Side-chain replacements in an antibody Fv against a DUF982 protein

The target is a DUF982 domain-containing protein from Phyllobacterium myrsinacearum, or possibly one domain of it: MVVLMMECQYNMVTRGLGCFWASHIMRKLTFESVTVETRQIGTYRSIASVKEAAEFLSDDWPARHGPSYLAAQQICLDALNGERTVGEARKAFIAAAKTVDIFVQDRR

The starting antibody has these heavy and light variable domains: VH: EVKLVESGEGLVKPGGSLKLSCAASGFLFKAFAMSWVRQTPEKRLDWVAYINPSGSEIYYADTVKGRFTISRDNARNTLYLQMSSLKSEDTAMYYCTRHGVLTHPNLLRVWGTGTTVTVSS VL: DIVMTQSQKFMSTSVGDRVSVTCKASQNINNELAWYQQKSGQSPKVVIYSASTRSSGVPDRFTGSGSGTDFTLTISNVQSEDLAEYFCHQHYSFPLTFGGGTKLEIK

Folding the sequences together gives this model.
């Protein structure tokens, strides 16, 4: 805790990184992979962590930003902050991906 | 569909003041660091100010320090730039920008449509 | 402050050609370099980040290369819609800084 706080403050002074996201750069929070379609039709991406899910939602989401999208962003943020589980974040990401038909589901 | 829409354009005299707003939609605004970037008539891009998601960390370019104040209202999904003691060299198109997250926090990934500030006598 | 220098302000090319835009940083920025495309009347758009990673939706003909201090944006098979001004941007440290821009003209 203290060491992490000191590193955050040091990076802020020397590299200009924001403490909020700088402290989260070191956390992956891995989960069983989720396959989604990308903006390029016929291309797919494997998401295997809360970090990757948050980045995909932020930067690479190929569809509309409805309520499930916003909920997924919130739950991923909460998980990165330790306020929700990795499993909750994975579920929320899948739910968002399903609402816009980019989730690649295995046969059941 | 991330949207950033600036407003508050104006023509002001040197020494005057102006407040810019940026309305954000389509993303969880409170989770993202934001910046103002301006483009001069000569097309030069100058980063102006930064604010982190909570508003607890703020940085300014040396050229505006003491004259400009960046702020945000996370409940209203709005970013602000209060400008005072304006100079002719502050004349530019002002863009609201959203930073990247996690791996690339200083990357200016999303840009608004821009709003014009003109400072002349 | 990290000074970003684009030595060519204007470049002229033809459809189908290959063109390279260069950018030099005044100190090592690792791979924390982005390329922006700005078309007339529009805001800048990130086409490349982390020196070589294409943003989603950017055509394969745009490639970025380099690390440290010397960086290149290469546009192969140039199309008329690539007419724009191109800026480099370092996302390494504050203050965030930009190159002076290179205007690509297509004849």
């Amino acid at each position: 805790m203290v060491v992490l706080m000191m590193e955050c403050q040091y990076n802020m002074v020397t590299r200009g990184l924001g403490c909020f996201w700088a402290s989260h750069i070191m956390r992956k929070l891995t989960f069983e992979s989720v396959t989604v379609e990308t903006r390029q039709i016929g291309t797919y991406r494997s998401i295997a962590s809360v970090k990757e899910a948050a980045e995909f939602l932020s930067d690479d989401w190929p569809a509309r930003h409805g309520p499930s999208y916003l909920a997924a962003q919130q739950i991923c943020l909460d998980a990165l902050n330790g306020e929700r589980t990795v499993g909750e974040a994975r579920k929320a990401f899948i739910a968002a991906a399903k609402t816009v038909d980019i989730f690649v589901q295995d046969r059941r | 569909e991330v949207k950033l829409v600036e407003s508050g354009e104006g023509l002001v005299k040197p020494g005057g003041s102006l407040k810019l707003s940026c309305a954000a939609s389509g993303f969880l605004f409170k989770a993202f660091a934001m910046s103002w970037v301006r483009q001069t008539p000569e097309k030069r891009l100058d980063w102006v100010a930064y604010i982190n998601p909570s508003g607890s960390e703020i940085y300014y370019a040396d050229t505006v320090k003491g004259r400009f104040t960046i702020s945000r209202d996370n409940a209203r999904n709005t970013l602000y730039l209060q400008m005072s003691s304006l100079k002719s060299e502050d004349t530019a198109m002002y863009y609201c920008t959203r930073h990247g997250v996690l791996t690339h926090p200083n990357l200016l990934r999303v840009w608004g449509t821009g709003t014009t500030v003109t400072v002349s006598s | 402050d990290i000074v970003m220098t684009q030595s060519q302000k204007f470049m002229s090319t033809s459809v189908g050609d290959r063109v390279s835009v260069t950018c030099k940083a005044s100190q090592n920025i690792n791979n924390e370099l982005a390329w922006y495309q700005q078309k007339s009347g529009q805001s800048p758009k990130v086409v490349i980040y982390s020196a070589s990673t294409r943003s989603s939706g950017v055509p394969d003909r745009f490639t970025g290369s380099g690390s440290g201090t010397d960086f290149t944006l290469t546009i192969s098979n140039v199309q008329s819609e690539d007419l724009a001004e191109y800026f480099c941007h370092q996302h390494y440290s504050f203050p965030l800084t930009f190159g002076g821009g290179t205007k690509l003209e297509i004849k």

Residues are numbered sequentially along each chain, not by an antibody scheme. Binder residues are marked heavy or light, and unmarked residues are the target's. All structures and binding effects here are computed, and only experiments could confirm them.

The site is largely helical, and the heavy chain makes most of the starting contacts. Its CDR-H3 loop lies against W21, K51, E55, S58, D59 and L80, while CDR-H1 meets S58, Q73, Q74 and the loop residue H65. CDR-H2 rests on F20, and the light chain reaches R39 and D60. The starting design is the first running best.

Trial 1. The replacements are heavy F27Y and heavy R98K. The phenylalanine grazes Y69, L70 and Q73, and the arginine hydrogen-bonds to the side chain and backbone of S58. The variant scores far below the running best and is dropped, with no reliable binding pose. Lysine keeps the charge but lacks arginine's reach and spread of hydrogen-bond donors, which may matter at S58, although the tyrosine could also contribute.

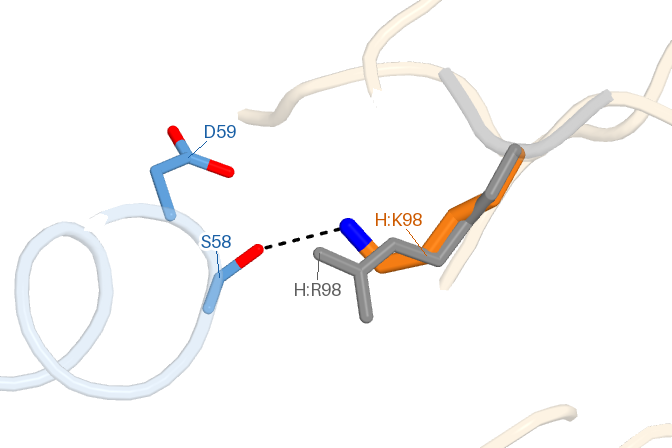
Heavy R98K near S58 and D59, with the old side chain in gray, the new one in orange and target residues in blue. These views use one predicted model apiece and draw its polar contacts as dashes; only those that persist from model to model count as bonds in the text.

Trial 2. Heavy G26Q adds a side chain to a glycine whose backbone hydrogen-bonds to H65. Predicted binding is reduced, and the glycine stays. The glutamine keeps that bond and packs against H65, but the pose shifts and heavy E1 loses its backbone bond to the same histidine. The added bulk probably disturbs an arrangement that glycine allows.

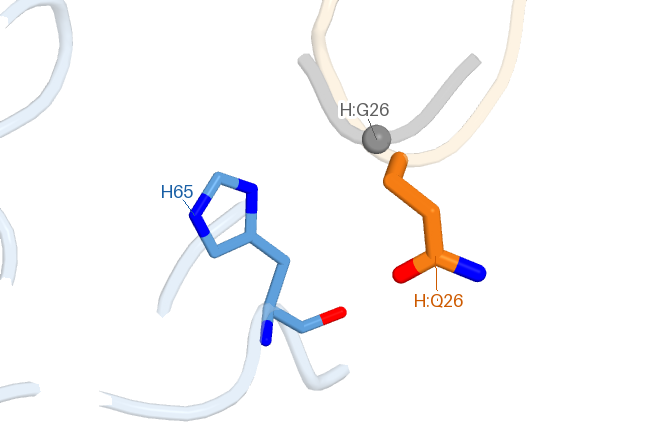
Heavy G26Q beside H65.

Trial 3. Light Y92H changes a CDR-L3 tyrosine that only brushes R15. Predicted binding is essentially unchanged, and the running best stands. The pose moves, yet histidine is just as loosely engaged with R15, suggesting that neither ring contributes much.

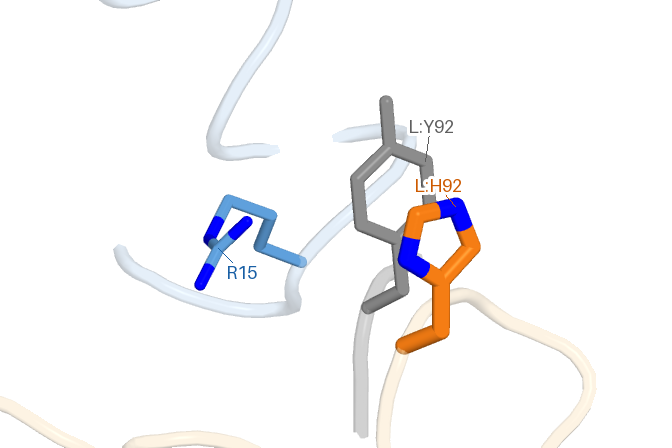
Light Y92H beside R15.

Trial 4. Heavy F27S, F32Y, E57L and N106T come together. Heavy F32 packs against S58, while the others make glancing contacts: heavy F27 with Y69, L70 and Q73, heavy E57 with M12, and heavy N106 with G16 and L17. The combination ranks far lower and is discarded. The variant cannot be placed confidently on the target. Removing one aromatic ring and adding a hydroxyl to another might unsettle CDR-H1, but no single cause is isolated.

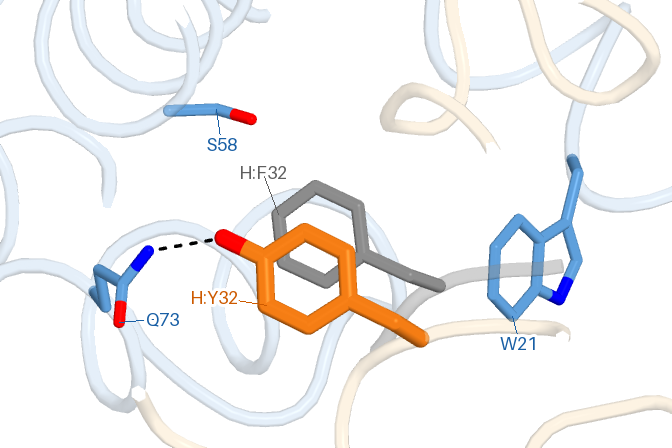
Heavy F32Y with W21, S58 and Q73.

Trial 5. This trial combines heavy R98P, N106Y and R109P with light S56D. Heavy R98 bonds to S58, heavy N106 skims G16 and L17, and heavy R109 forms a salt bridge with D59. Light S56 lies against R39 and hydrogen-bonds to D60. Predicted affinity decreases sharply, so none is kept. No dependable pose emerges. Removing arginines and adding an aspartate plausibly suits the acidic D59 and D60 poorly, and the prolines may distort the base of CDR-H3.

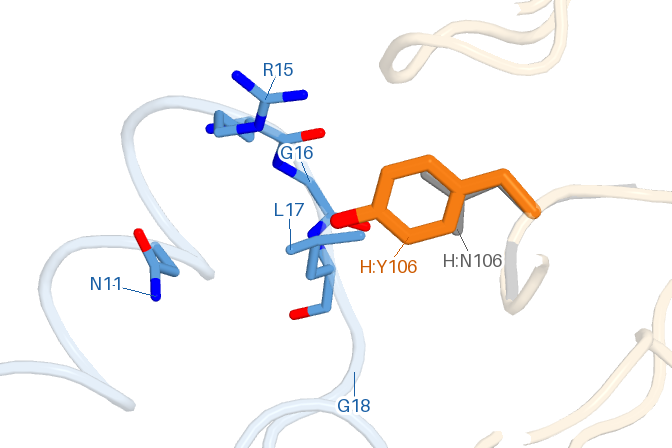
Heavy N106Y, laid onto the earlier design's pose, with N11, R15, G16, L17 and G18.

Trial 6. Heavy G26Q is paired with heavy R98L, altering the residues that bond to H65 and S58, respectively. The pair is predicted to impair binding severely and is set aside. Its placement on the target is uncertain. Since the glutamine alone does less harm, the leucine probably adds to the loss, as its side chain cannot hydrogen-bond to S58.

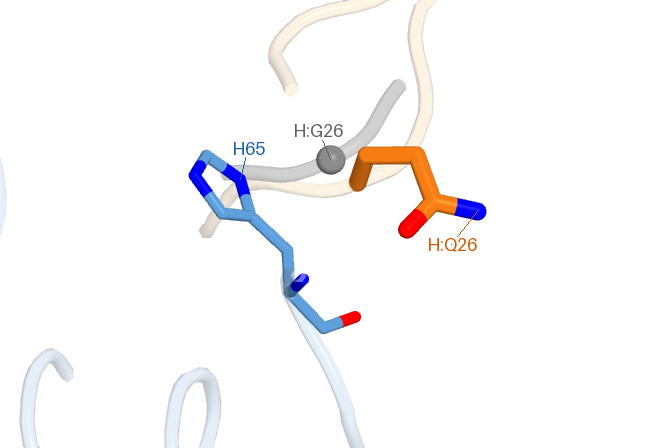
Heavy G26Q next to H65.

Trial 7. Heavy K30Q changes a lysine that hydrogen-bonds to Q74, and light S56F changes the serine between R39 and D60. This variant scores well below the running best and is not adopted. No convincing pose is found. Phenylalanine brings bulk to a polar spot and cannot reproduce serine's bond to D60, though the loss of the lysine may matter too.

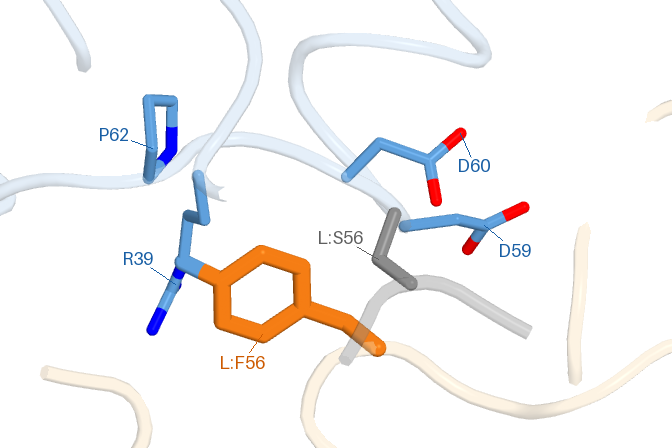
Light S56F with R39, D59, D60 and P62.

Trial 8. The replacements are heavy A31T and heavy Y59K. The alanine sits at the edge of F20, W21 and L77, and the tyrosine lightly touches M12. Predicted binding is greatly reduced, leaving the running best in place. There is no trustworthy pose, and such faint original contacts do not explain so large a loss.

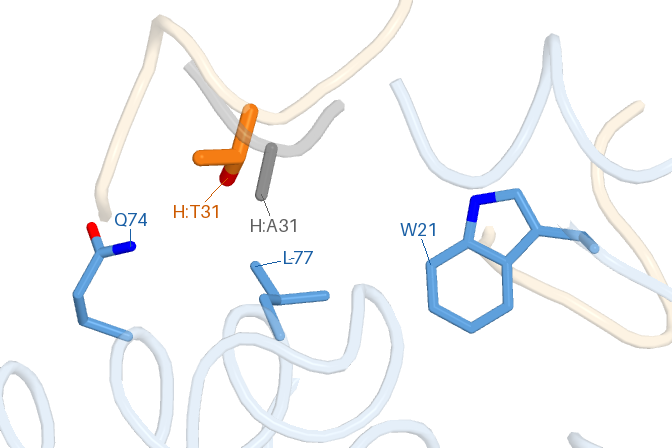
Heavy A31T with W21, Q74 and L77.

Trial 9. Heavy A31P and F32W join light S56R and Y92K. The old residues, in that order, graze F20, W21 and L77, pack against S58, contact R39 and D60, and brush R15. The design ranks much lower and is dropped. Its binding position is unresolved. Proline and tryptophan could strain CDR-H1, while the new positive charges might be repelled by R39 and R15.

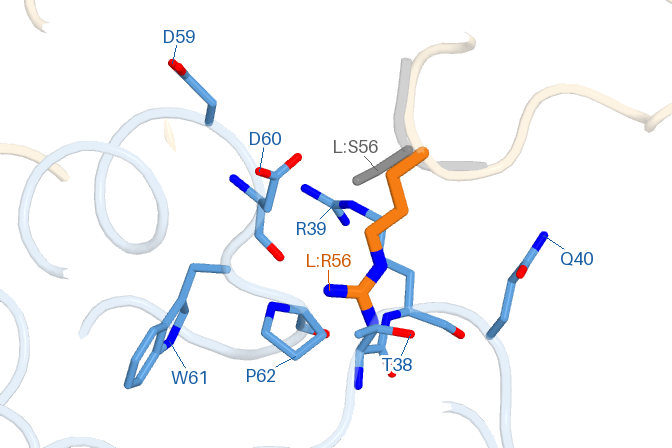
Light S56R, laid onto the earlier design's pose, with T38, R39, Q40, D59, D60, W61 and P62.

Trial 10. Heavy F27R and K30R put arginines in place of the ring near Y69, L70 and Q73 and the lysine bonded to Q74. Predicted affinity decreases steeply, and neither is retained. No pose is credible. Heavy F27 may support its own loop more than it grips the target, although it is never replaced alone.

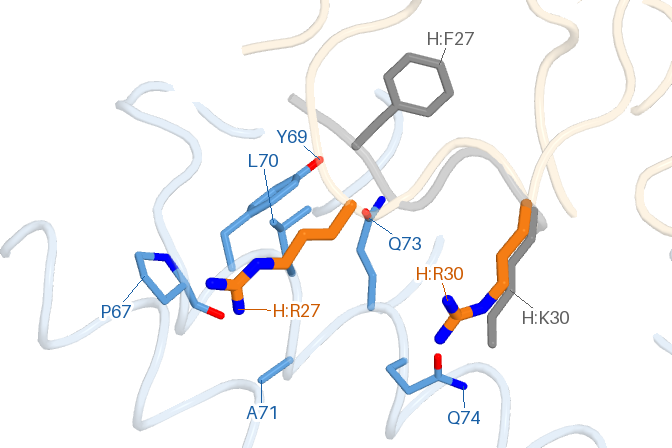
Heavy F27R and K30R, laid onto the earlier design's pose, with P67, Y69, L70, A71, Q73 and Q74.

Trial 11. Heavy L28F, S54G, V101I and N106M are made together. The leucine packs against Q73 and Q74, with a backbone bond to Q73, and the serine has no lasting contact. The valine lies against W21 and E55, and the asparagine skims G16 and L17. The set is predicted to improve binding and becomes the running best. Heavy F28 keeps the leucine's contacts and adds L77, the backbone of heavy G54 bonds to E7, heavy I101 packs against A54 and S58, and heavy M106 meets V13. Heavy F32 also gains packing on Q73, while light S56 bonds to R39 and packs against D60. Glycine may let CDR-H2 approach E7 while the hydrophobic CDR-H3 side chains improve the fit, but the credit cannot be divided.

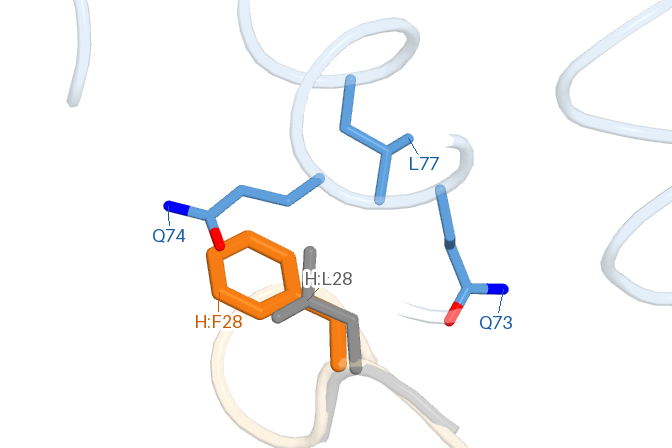
Heavy L28F with Q73, Q74 and L77.

Trial 12. Heavy F28L, I101P and M106N are combined with light H91N. The heavy residues pack, respectively, against Q73, Q74 and L77, against A54 and S58, and against V13, while light H91 has no stable contact. The variant scores far below the running best, which keeps its place. No reliable pose remains. Proline may bend CDR-H3 unfavorably, and asparagine gives up hydrophobic surface, though neither effect is tested separately.

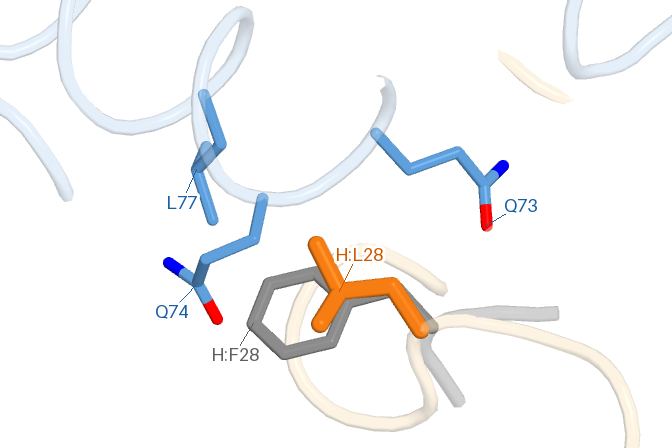
Heavy F28L with Q73, Q74 and L77.

Trial 13. Heavy Y59N changes a tyrosine that now packs against T14, and light L96F changes a leucine with no persistent target contact. Predicted affinity increases, and both are carried forward. Neither new residue steadily touches the target, yet heavy F28 gains packing on V2, heavy K30 on V3 and heavy P53 on M6. The benefit appears indirect, perhaps through the way the loops or the two chains settle.

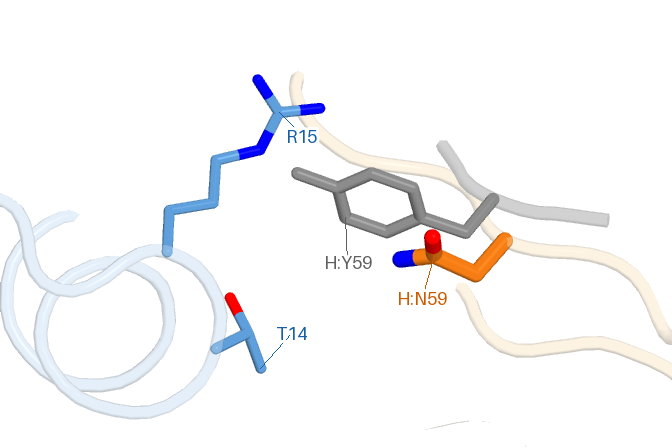
Heavy Y59N near T14 and R15.

Trial 14. The replacements are heavy Y50H, P53D, G55A and I101L. The tyrosine brushes Y10 and T14, and the proline packs against M6, E7 and Y10. The glycine backbone bonds to E7, and the isoleucine contacts M6, A54 and S58. Predicted binding is strongly reduced, so the running best is unchanged. In a shifted pose, heavy H50 and A55 have no steady contacts, heavy D53 moves to F20, and heavy L101 trades M6 for L77. Heavy F28, K30 and A33 lose V2, V3 and a bond to Y10, respectively. New packing of heavy A31 on L77 and heavy M106 on L17, and a salt bridge from light E32 to R15, do not compensate. The likely problem is a weakened hold on the N-terminal helix, where aspartate would face the like-charged E7.

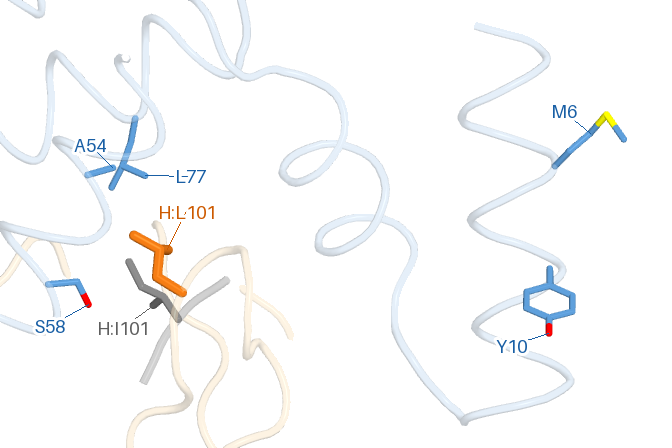
Heavy I101L with M6, Y10, A54, S58 and L77.

Trial 15. Heavy F28L is made alone. The phenylalanine packs against V2, Q73, Q74 and L77, and its backbone bonds to Q73. The variant ranks higher and becomes the running best. Leucine keeps the Q73 and Q74 contacts but gives up V2 and L77, so the contacts do not explain the gain. The result suggests that the ring is not the source of the improvement in trial 11, and that the other replacements drive the loss in trial 12.

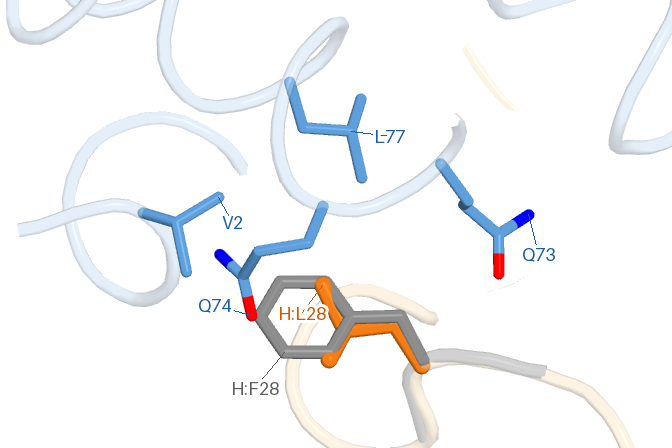
Heavy F28L with V2, Q73, Q74 and L77.

The overall best is the design from trial 15, carrying heavy S54G, Y59N, V101I and N106M and light L96F. It scores far above the start and has a confidently predicted interface.

Its sequences are: VH: EVKLVESGEGLVKPGGSLKLSCAASGFLFKAFAMSWVRQTPEKRLDWVAYINPGGSEINYADTVKGRFTISRDNARNTLYLQMSSLKSEDTAMYYCTRHGILTHPMLLRVWGTGTTVTVSS VL: DIVMTQSQKFMSTSVGDRVSVTCKASQNINNELAWYQQKSGQSPKVVIYSASTRSSGVPDRFTGSGSGTDFTLTISNVQSEDLAEYFCHQHYSFPFTFGGGTKLEIK

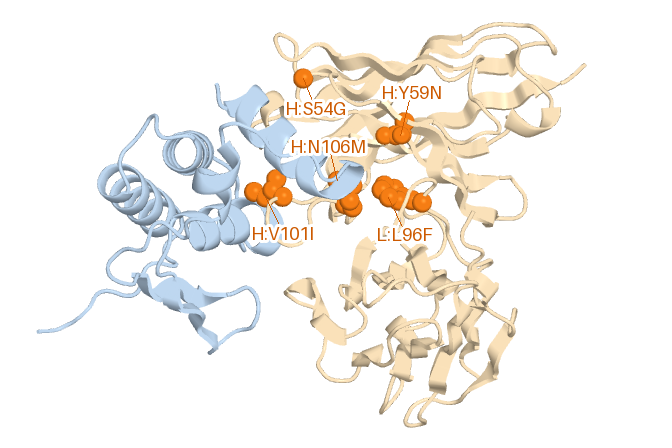
The whole final complex, with the target in pale blue, the binder in pale orange and side chains that differ from the start as orange spheres.

The predictions favor a binder that holds the target's N-terminal helix together with the surface from K51 to D60. On that helix, they favor a compact CDR-H2, with heavy P53 against M6, E7 and Y10, and heavy G54, G55 and S56 hydrogen-bonding to E7. CDR-H3 supplies hydrophobic side chains: heavy I101 at M6, A54 and S58, heavy L102 at K51, E55 and L80, and heavy P105 and M106 around Y10. Its polar anchors are heavy T103 at E55 and the arginines heavy R98 and R109 at S58 and D59.

Around this core, the favored design keeps glycine at heavy 26 beside H65, leucine at heavy 28 against Q73 and Q74, phenylalanines at heavy 27 and 32, and a small polar serine at light 56. The predictions argue against bulk at heavy 26 and, less certainly because these changes come in groups, against replacing the arginines, adding prolines to CDR-H1 or CDR-H3, placing an acid near E7, or putting large or charged residues at light 56.